The surface covered by this binder is a mixed one: part of a helix, a neighboring strand and the loops beside them, where greasy side chains sit close to acidic and polar ones. It belongs to sporulation initiation phosphotransferase F from Burkholderiaceae, a response regulator of the kind switched by phosphorylation of an aspartate. Everything below, complexes and rankings alike, was computed from models; nothing was measured.

Target sequence: MTKRVLIADDDDDALSCLANLLTGLGHQVAQASSGVQALDVARQFAPEVVILDLGMSPMDGLSAARALRALPEGPAMLLVALTGWGQPQHHAMTQEAGFDIHLVKPVSIDQLGFILSMTQP

The binder was a 65-residue miniprotein that met the target with two helices.

Starting binder sequence: MSEREELEERMRKLRERLRNGGREFEARSRYSGPEERREWRRDMKEFFHEYMDEMEELEEELREL

Modelled complex:
Amino acid sequence: MTKRVLIADDDDDALSCLANLLTGLGHQVAQASSGVQALDVARQFAPEVVILDLGMSPMDGLSAARALRALPEGPAMLLVALTGWGQPQHHAMTQEAGFDIHLVKPVSIDQLGFILSMTQP
Amino acid sequence: MSEREELEERMRKLRERLRNGGREFEARSRYSGPEERREWRRDMKEFFHEYMDEMEELEEELREL
């Protein structure tokens, strides 16, 4: 089932790679390079799933999550935090900011498939 | 079967359980009531967190070999 997925990462190569993977799985993907841009894109794209890479800036990602939750559609969004292996996981901070799921890179197709099934059509 | 091979087998089976669970939860996503949707999403999150915890434990055991 096709989902609207917004991904945010300041690493263009990582962003393109994840976007290609999700598009190949049959989803609509919007991209952003910052938390601020992610919020702007979300207002128009109305994503069902938002994946924010906290490696770009943890405070930017946490602030973006709070802002996304404040949107009218925000409570229904599935917010996913993505961090690098060996980085602090920030579970308490991501939970307080409104993230539903916290993933550590590298992200597998199996994990993405399961996460995308958490949204309702 | 060596200890490494046994751990790798358990990890493969755990990934298979994630795929099967995802399909099962997706099939149930058509429930209509708001309370049923909240419980469904909660159950999915708990299932996924259990998967991540189990996988982390297996990966740690594998590193110790």

In the starting model, Phe48 on the binder's second helix had the widest reach, touching the target's Ile101, Leu103, Gln111, Phe114, Ile115 and Met118. On the first helix, Leu18 and Phe25 lay against the target's Phe114, and Arg19 formed a salt bridge with its Asp110. Lys45, on the second helix, paired with the target's Asp100. Each mutant below was compared with the template, the best design so far, and replaced it only on ranking better. Try to guess each result from the chemistry first.

The first mutant carried two swaps on the first helix: leucine in place of Arg19, which was salt-bridged to the target's Asp110, and leucine in place of Phe25, which lay on the target's Phe114. It came out behind in the prediction, and the template stayed. No reliable pose emerged, so there were no new contacts to read. Leucine cannot pair with an aspartate, which may have contributed, but the two swaps were not separated.

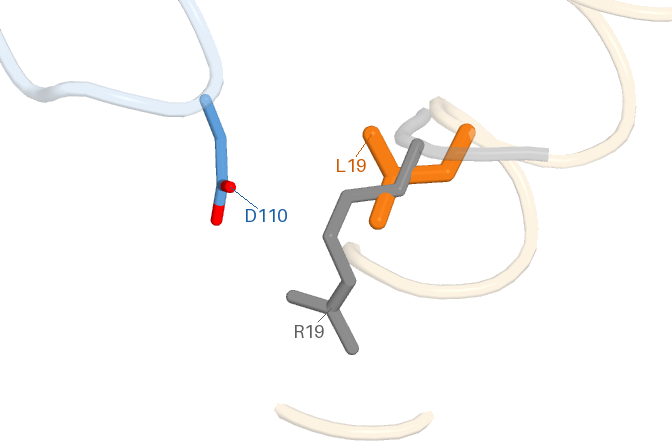
Close-up of leucine (orange) in place of Arg19 (gray), with the target's Asp110 in blue. Here and below, any dashes link polar atoms that lie close in one sampled model; the discussion ignores those that don't recur across predictions.

Next came arginine in place of Tyr31, near the end of the first helix, where the tyrosine had no steady contact with the target. The mutant ranked level with the template, which was kept. Arginine found no steady contact either, so a neutral result was unsurprising.

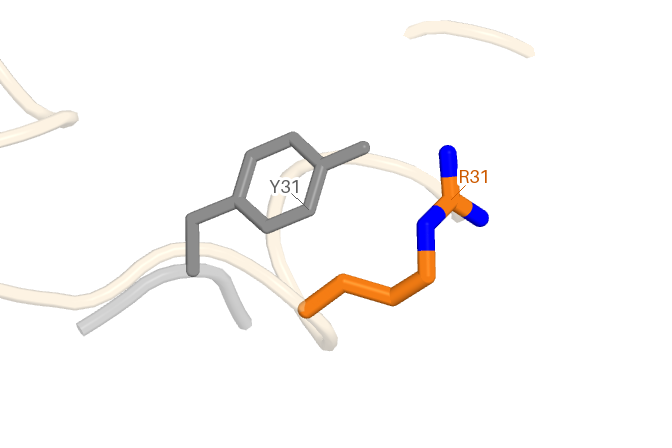
Close-up of arginine in place of Tyr31, the old binder laid onto the new pose, with no target residue close enough to be drawn.

The next mutant paired alanine in place of Gly21, which only grazed the target's Phe114, with tyrosine in place of Phe47, which rested on that same phenylalanine from the second helix. The prediction put it level with the template, so nothing was carried forward. Both contacts survived. Tyrosine keeps an aromatic ring, which probably explains why Phe114 still had a partner.

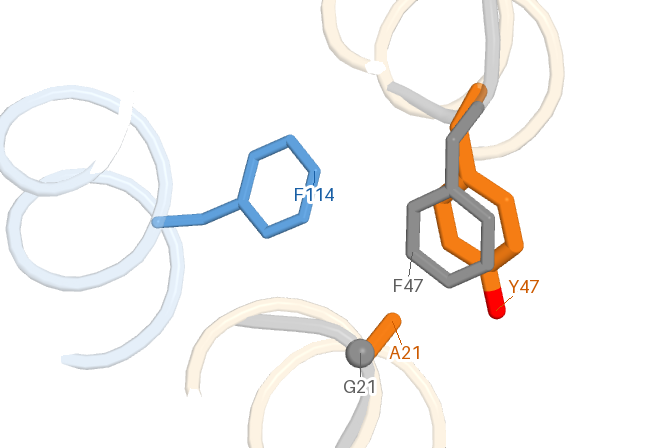
Close-up of tyrosine in place of Phe47 and alanine in place of Gly21, with the target's Phe114.

Two neighbors on the second helix changed together: phenylalanine in place of Met44, which touched the target's Phe114, Ser117 and Met118, and histidine in place of Phe48, the residue with the widest reach. This mutant ranked worse, and the template stood. The model did not settle on a trustworthy pose. Histidine is more polar than phenylalanine and may have suited the greasy surroundings less well, though the swap at Met44 could also have mattered.

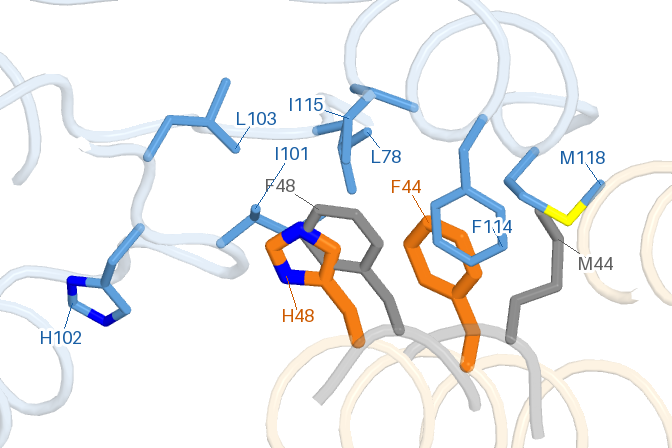
Close-up of histidine in place of Phe48 and phenylalanine in place of Met44, with the target's Leu78, Ile101, His102, Leu103, Phe114, Ile115 and Met118.

A single swap followed on the first helix: glutamine in place of Gly22, which had only grazed the target's Phe114 and Ser117. The mutant came out far ahead in the prediction and became the template. The new side chain hydrogen-bonded to the backbone of the target's Gly113 and lay against Phe114. Glycine has no side chain to offer, so a long, polar one plausibly accounts for the gain.

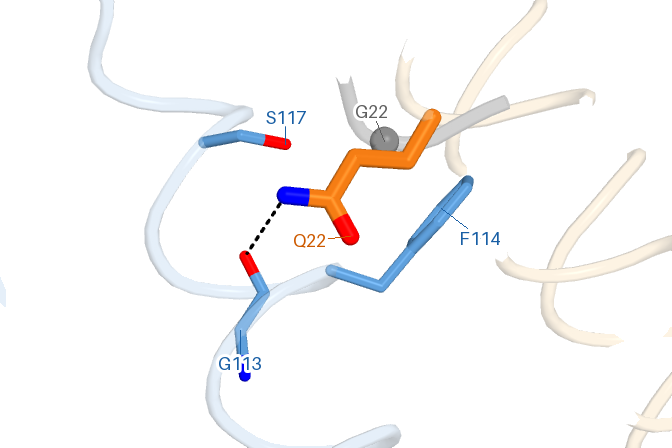
Close-up of glutamine in place of Gly22, with the target's Gly113, Phe114 and Ser117.

Serine in place of Glu56, on the second helix, removed a negative charge that had no steady target contact. The result was level, and the template was unchanged. Serine made no steady contact either, so little had been lost or won there.

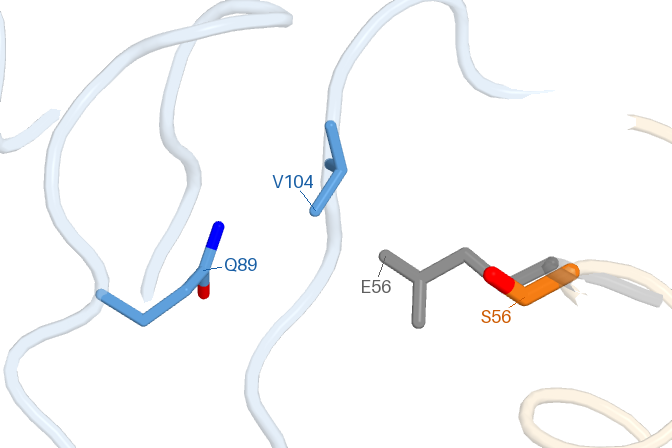
Close-up of serine in place of Glu56, with the target's Gln89 and Val104.

The next mutant put arginine in place of Lys45, which was salt-bridged to the target's Asp100 and also touched Ile101 and Met118, and leucine in place of Phe48, still spread over its six target residues. It ranked far worse and was dropped, with no dependable pose to inspect. Arginine kept the positive charge, so loss of charge cannot be the explanation. Leucine lacks the aromatic ring, but the pair was never split.

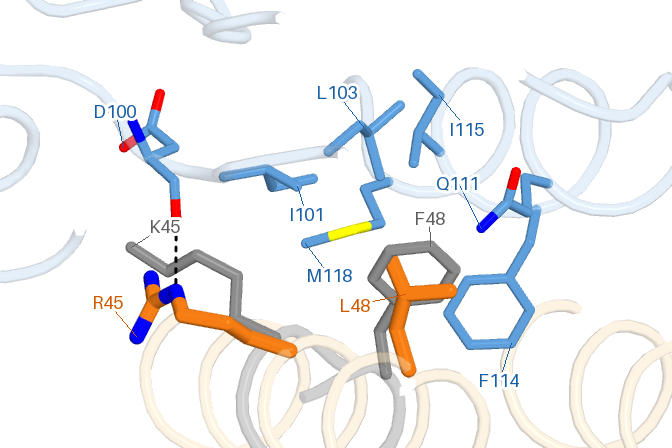
Close-up of leucine in place of Phe48 and arginine in place of Lys45, with the target's Asp100, Ile101, Leu103, Gln111, Phe114, Ile115 and Met118.

Back on the first helix, glutamine in place of Leu18 altered a residue resting on the target's Asp110 and Phe114, while serine in place of Arg19 altered the partner of Asp110. The mutant fell far behind in the prediction, and the template held. Again the modelled pose was too uncertain to interpret. Together the swaps removed a greasy side chain and a positive charge, and either loss might have hurt.

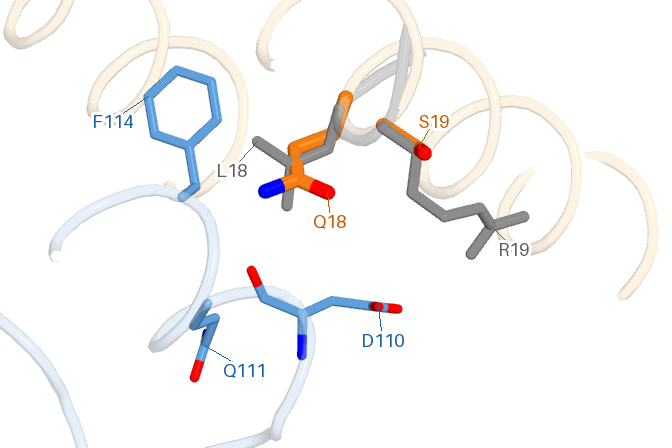
Close-up of glutamine in place of Leu18 and serine in place of Arg19, the variant laid onto the earlier design's pose, with the target's Asp110, Gln111 and Phe114.

Isoleucine in place of Leu18 came next, joined by tyrosine in place of Gln22, the residue bonded to the Gly113 backbone and lying on Phe114 of the target. This mutant, too, ranked far worse, leaving the template as it was. Without a confident pose, the cause stayed open. Isoleucine is as greasy as leucine, so polarity does not explain the result; tyrosine's bulk is one possibility.

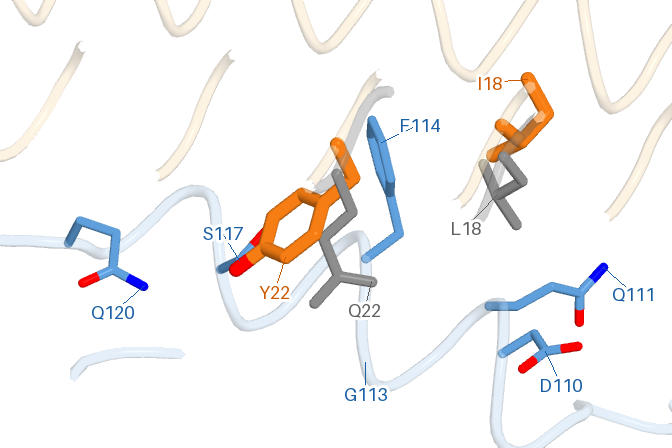
Close-up of tyrosine in place of Gln22 and isoleucine in place of Leu18, the variant laid onto the earlier design's pose, with the target's Asp110, Gln111, Gly113, Phe114, Ser117 and Gln120.

One swap tested Phe48 alone: threonine took its place against the target's Ile101, Leu103, Gln111, Phe114, Ile115 and Met118. The mutant came out far behind, and the template stayed. No pose could be trusted, but here the effect belonged to a single position. Threonine is smaller and more polar, and probably could not cover the same greasy area.

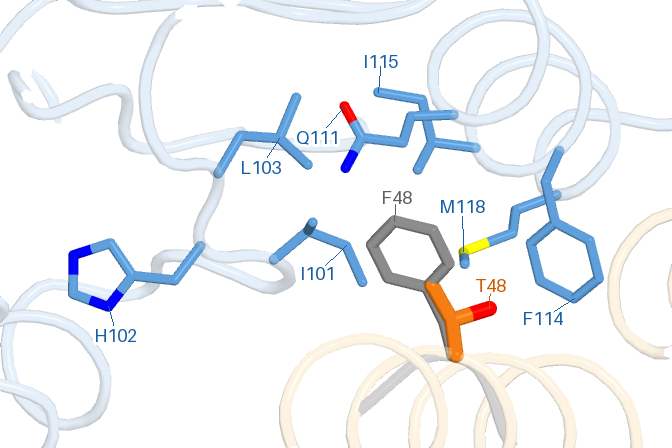
Close-up of threonine in place of Phe48, the variant laid onto the earlier design's pose, with the target's Ile101, His102, Leu103, Gln111, Phe114, Ile115 and Met118.

Valine in place of Met44 shortened a side chain touching the target's Phe114, Ser117 and Met118; in the same mutant, tryptophan in place of Arg63 changed a contact with Trp85 near the far end of the second helix. The pair ranked far worse and was not kept. The pose was again unresolved. Valine's shorter reach may have cost contact, but the tryptophan cannot be cleared.

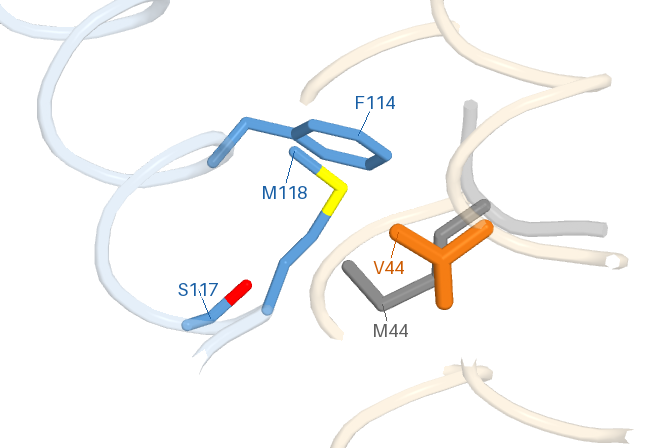
Close-up of valine in place of Met44, with the target's Phe114, Ser117 and Met118.

The next mutant combined methionine in place of Glu26, which touched the target's Ser117, with asparagine in place of His49, which barely met Asp100 and Ile101. It ranked better and became the template. Methionine kept the Ser117 contact. Asparagine's side chain hydrogen-bonded to the backbones of Asp100 and His102 and to the His102 side chain, a plausible use of a small polar group, though the swaps were not tested apart.

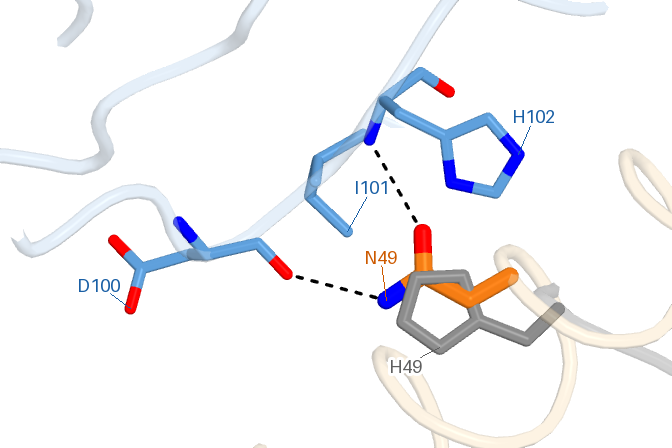
Close-up of asparagine in place of His49, with the target's Asp100, Ile101 and His102.

Three swaps on the second helix came together: glutamine in place of Trp40, which lay on the target's Met118; isoleucine in place of Lys45, salt-bridged to Asp100; and arginine in place of Glu60, which had no steady contact. The mutant came out ahead in the prediction and was carried forward. Glutamine barely met Thr119, isoleucine covered Leu78, Asp100, Ile101 and Met118, and Arg60 lay on Trp85. Greasy contact at position 45 may have made up for the lost salt bridge.

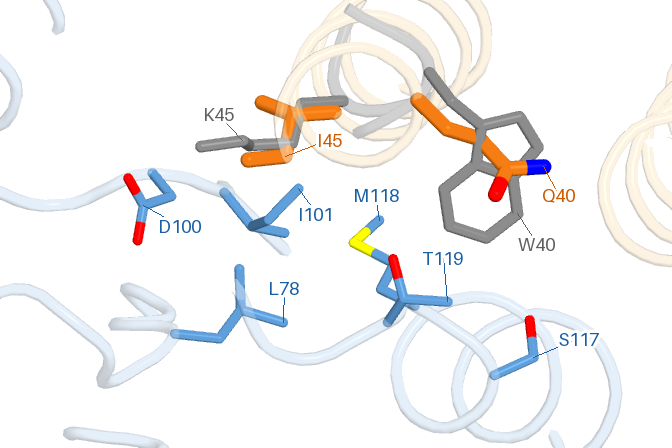
Close-up of isoleucine in place of Lys45 and glutamine in place of Trp40, with the target's Leu78, Asp100, Ile101, Ser117, Met118 and Thr119.

Leucine in place of Arg37 was then tried alone, at a position whose backbone hydrogen-bonded to the target's Thr119. It ranked about level, and the template stayed. The leucine side chain now touched Thr119, but that backbone bond was no longer seen. The trade may explain the flat result.

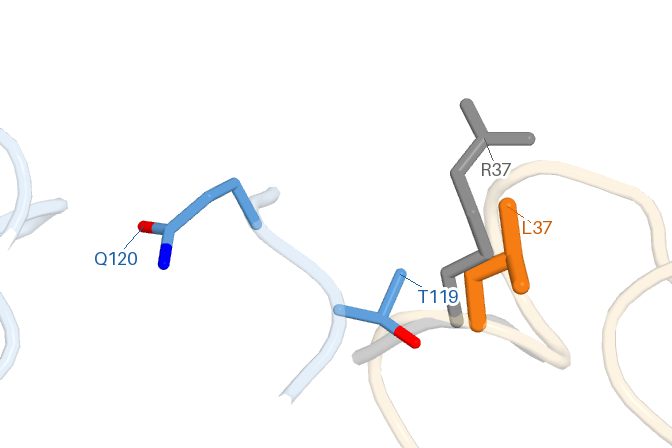
Close-up of leucine in place of Arg37, with the target's Thr119 and Gln120.

The same leucine swap returned with three others: alanine in place of Gly21, grazing the target's Phe114; alanine in place of Ser29, grazing Thr119; and valine in place of Glu56, which by now touched Trp85 and Val104. This mutant ranked better and became the template. Leu37 touched Thr119 while keeping the backbone bond, and Val56 held both its contacts. A greasy valine plausibly suited those neighbors better than a charged glutamate, but the gain belonged to the set.

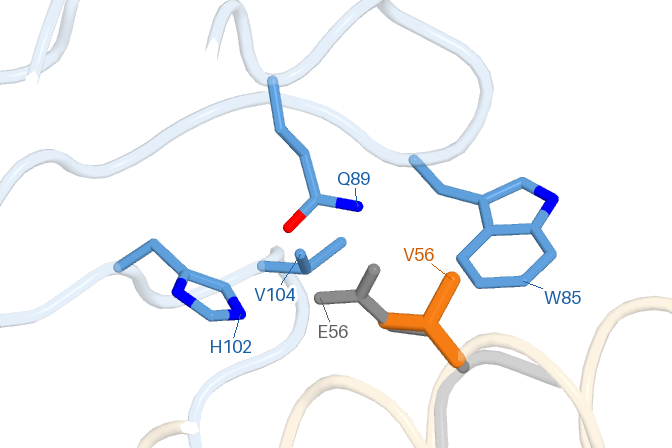
Close-up of valine in place of Glu56, with the target's Trp85, Gln89, His102 and Val104.

Another four-swap mutant followed: isoleucine in place of Arg19, salt-bridged to the target's Asp110; aspartate in place of Gln22, bonded to the Gly113 backbone; valine in place of Phe47, on Phe114; and serine in place of Asp53, hydrogen-bonded to His102. It ranked far worse, and the template was retained. With no reliable pose, the damage could not be assigned, though losing the charge opposite Asp110 was one likely contributor.

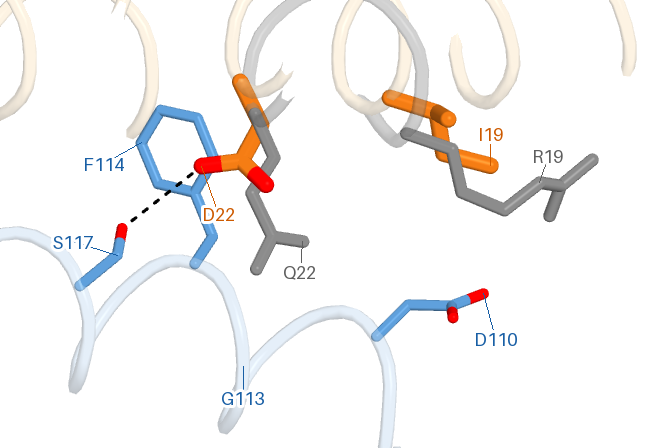
Close-up of aspartate in place of Gln22 and isoleucine in place of Arg19, with the target's Asp110, Gly113, Phe114 and Ser117.

Methionine then replaced two phenylalanines: Phe25, on the target's Phe114, and Phe48, on Ile101, Leu103, Gln111, Phe114 and Ile115. The mutant came out level, so the template remained. Met25 had no steady contact, while Met48 kept all but Leu103. Methionine is long and greasy, which may be why it could stand in at position 48.

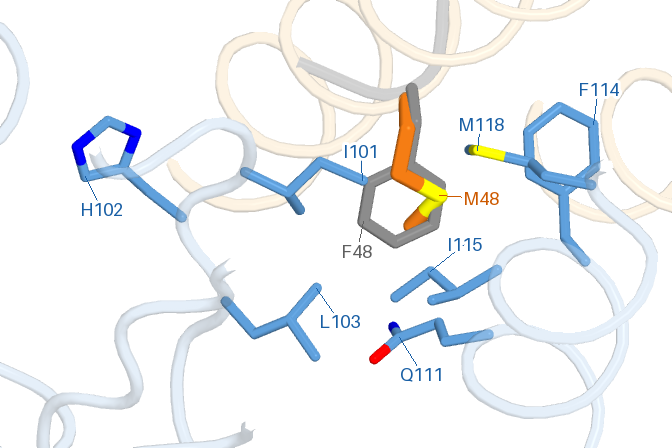
Close-up of methionine in place of Phe48, with the target's Ile101, His102, Leu103, Gln111, Phe114, Ile115 and Met118.

The overall best was therefore the mutant that brought in Ala21, Ala29, Leu37 and Val56 on top of the earlier gains at positions 22, 26, 40, 45, 49 and 60. It ranked far better than the starting design, with a confidently modelled interface.

Final binder sequence: MSEREELEERMRKLRERLRNAQREFMARARYSGPEELREQRRDMIEFFNEYMDEMVELERELREL

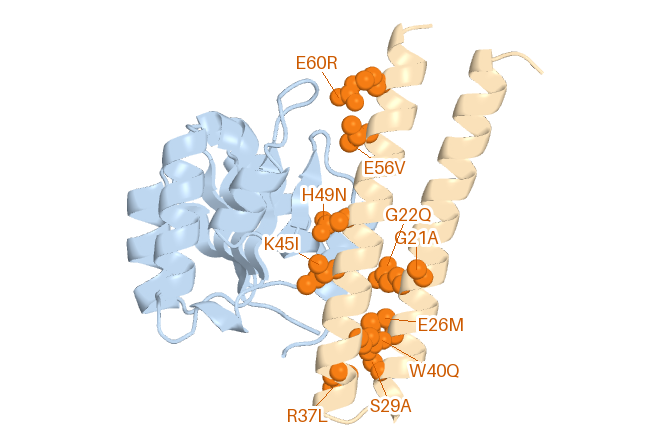
The whole final complex, target pale blue and binder pale orange, with side chains that differ from the start shown as orange spheres.

What this target wants, so far as the predictions go, is a greasy center with polar contacts around it. Position 48 carried the most contact and favored a large, greasy side chain: phenylalanine served best, methionine ranked level alongside another swap, and threonine alone was far worse. Position 22 favored glutamine, the clearest single gain; tyrosine and aspartate appeared only in losing combinations. Leu18 and Arg19, facing Phe114 and Asp110 of the target, are best left alone, since every mutant that changed either ranked worse, though always with company. Met44 deserves the same caution. Position 47 tolerated tyrosine in place of phenylalanine, while valine was seen only in a losing set.

Farther along the second helix, the predictions favored greasy isoleucine at 45 and valine at 56, and asparagine at 49 near the target's His102, each within a winning group. Leucine at 37 was neutral alone. The things to avoid are small or polar replacements at the greasy center and, more tentatively, removing the positive charge opposite Asp110.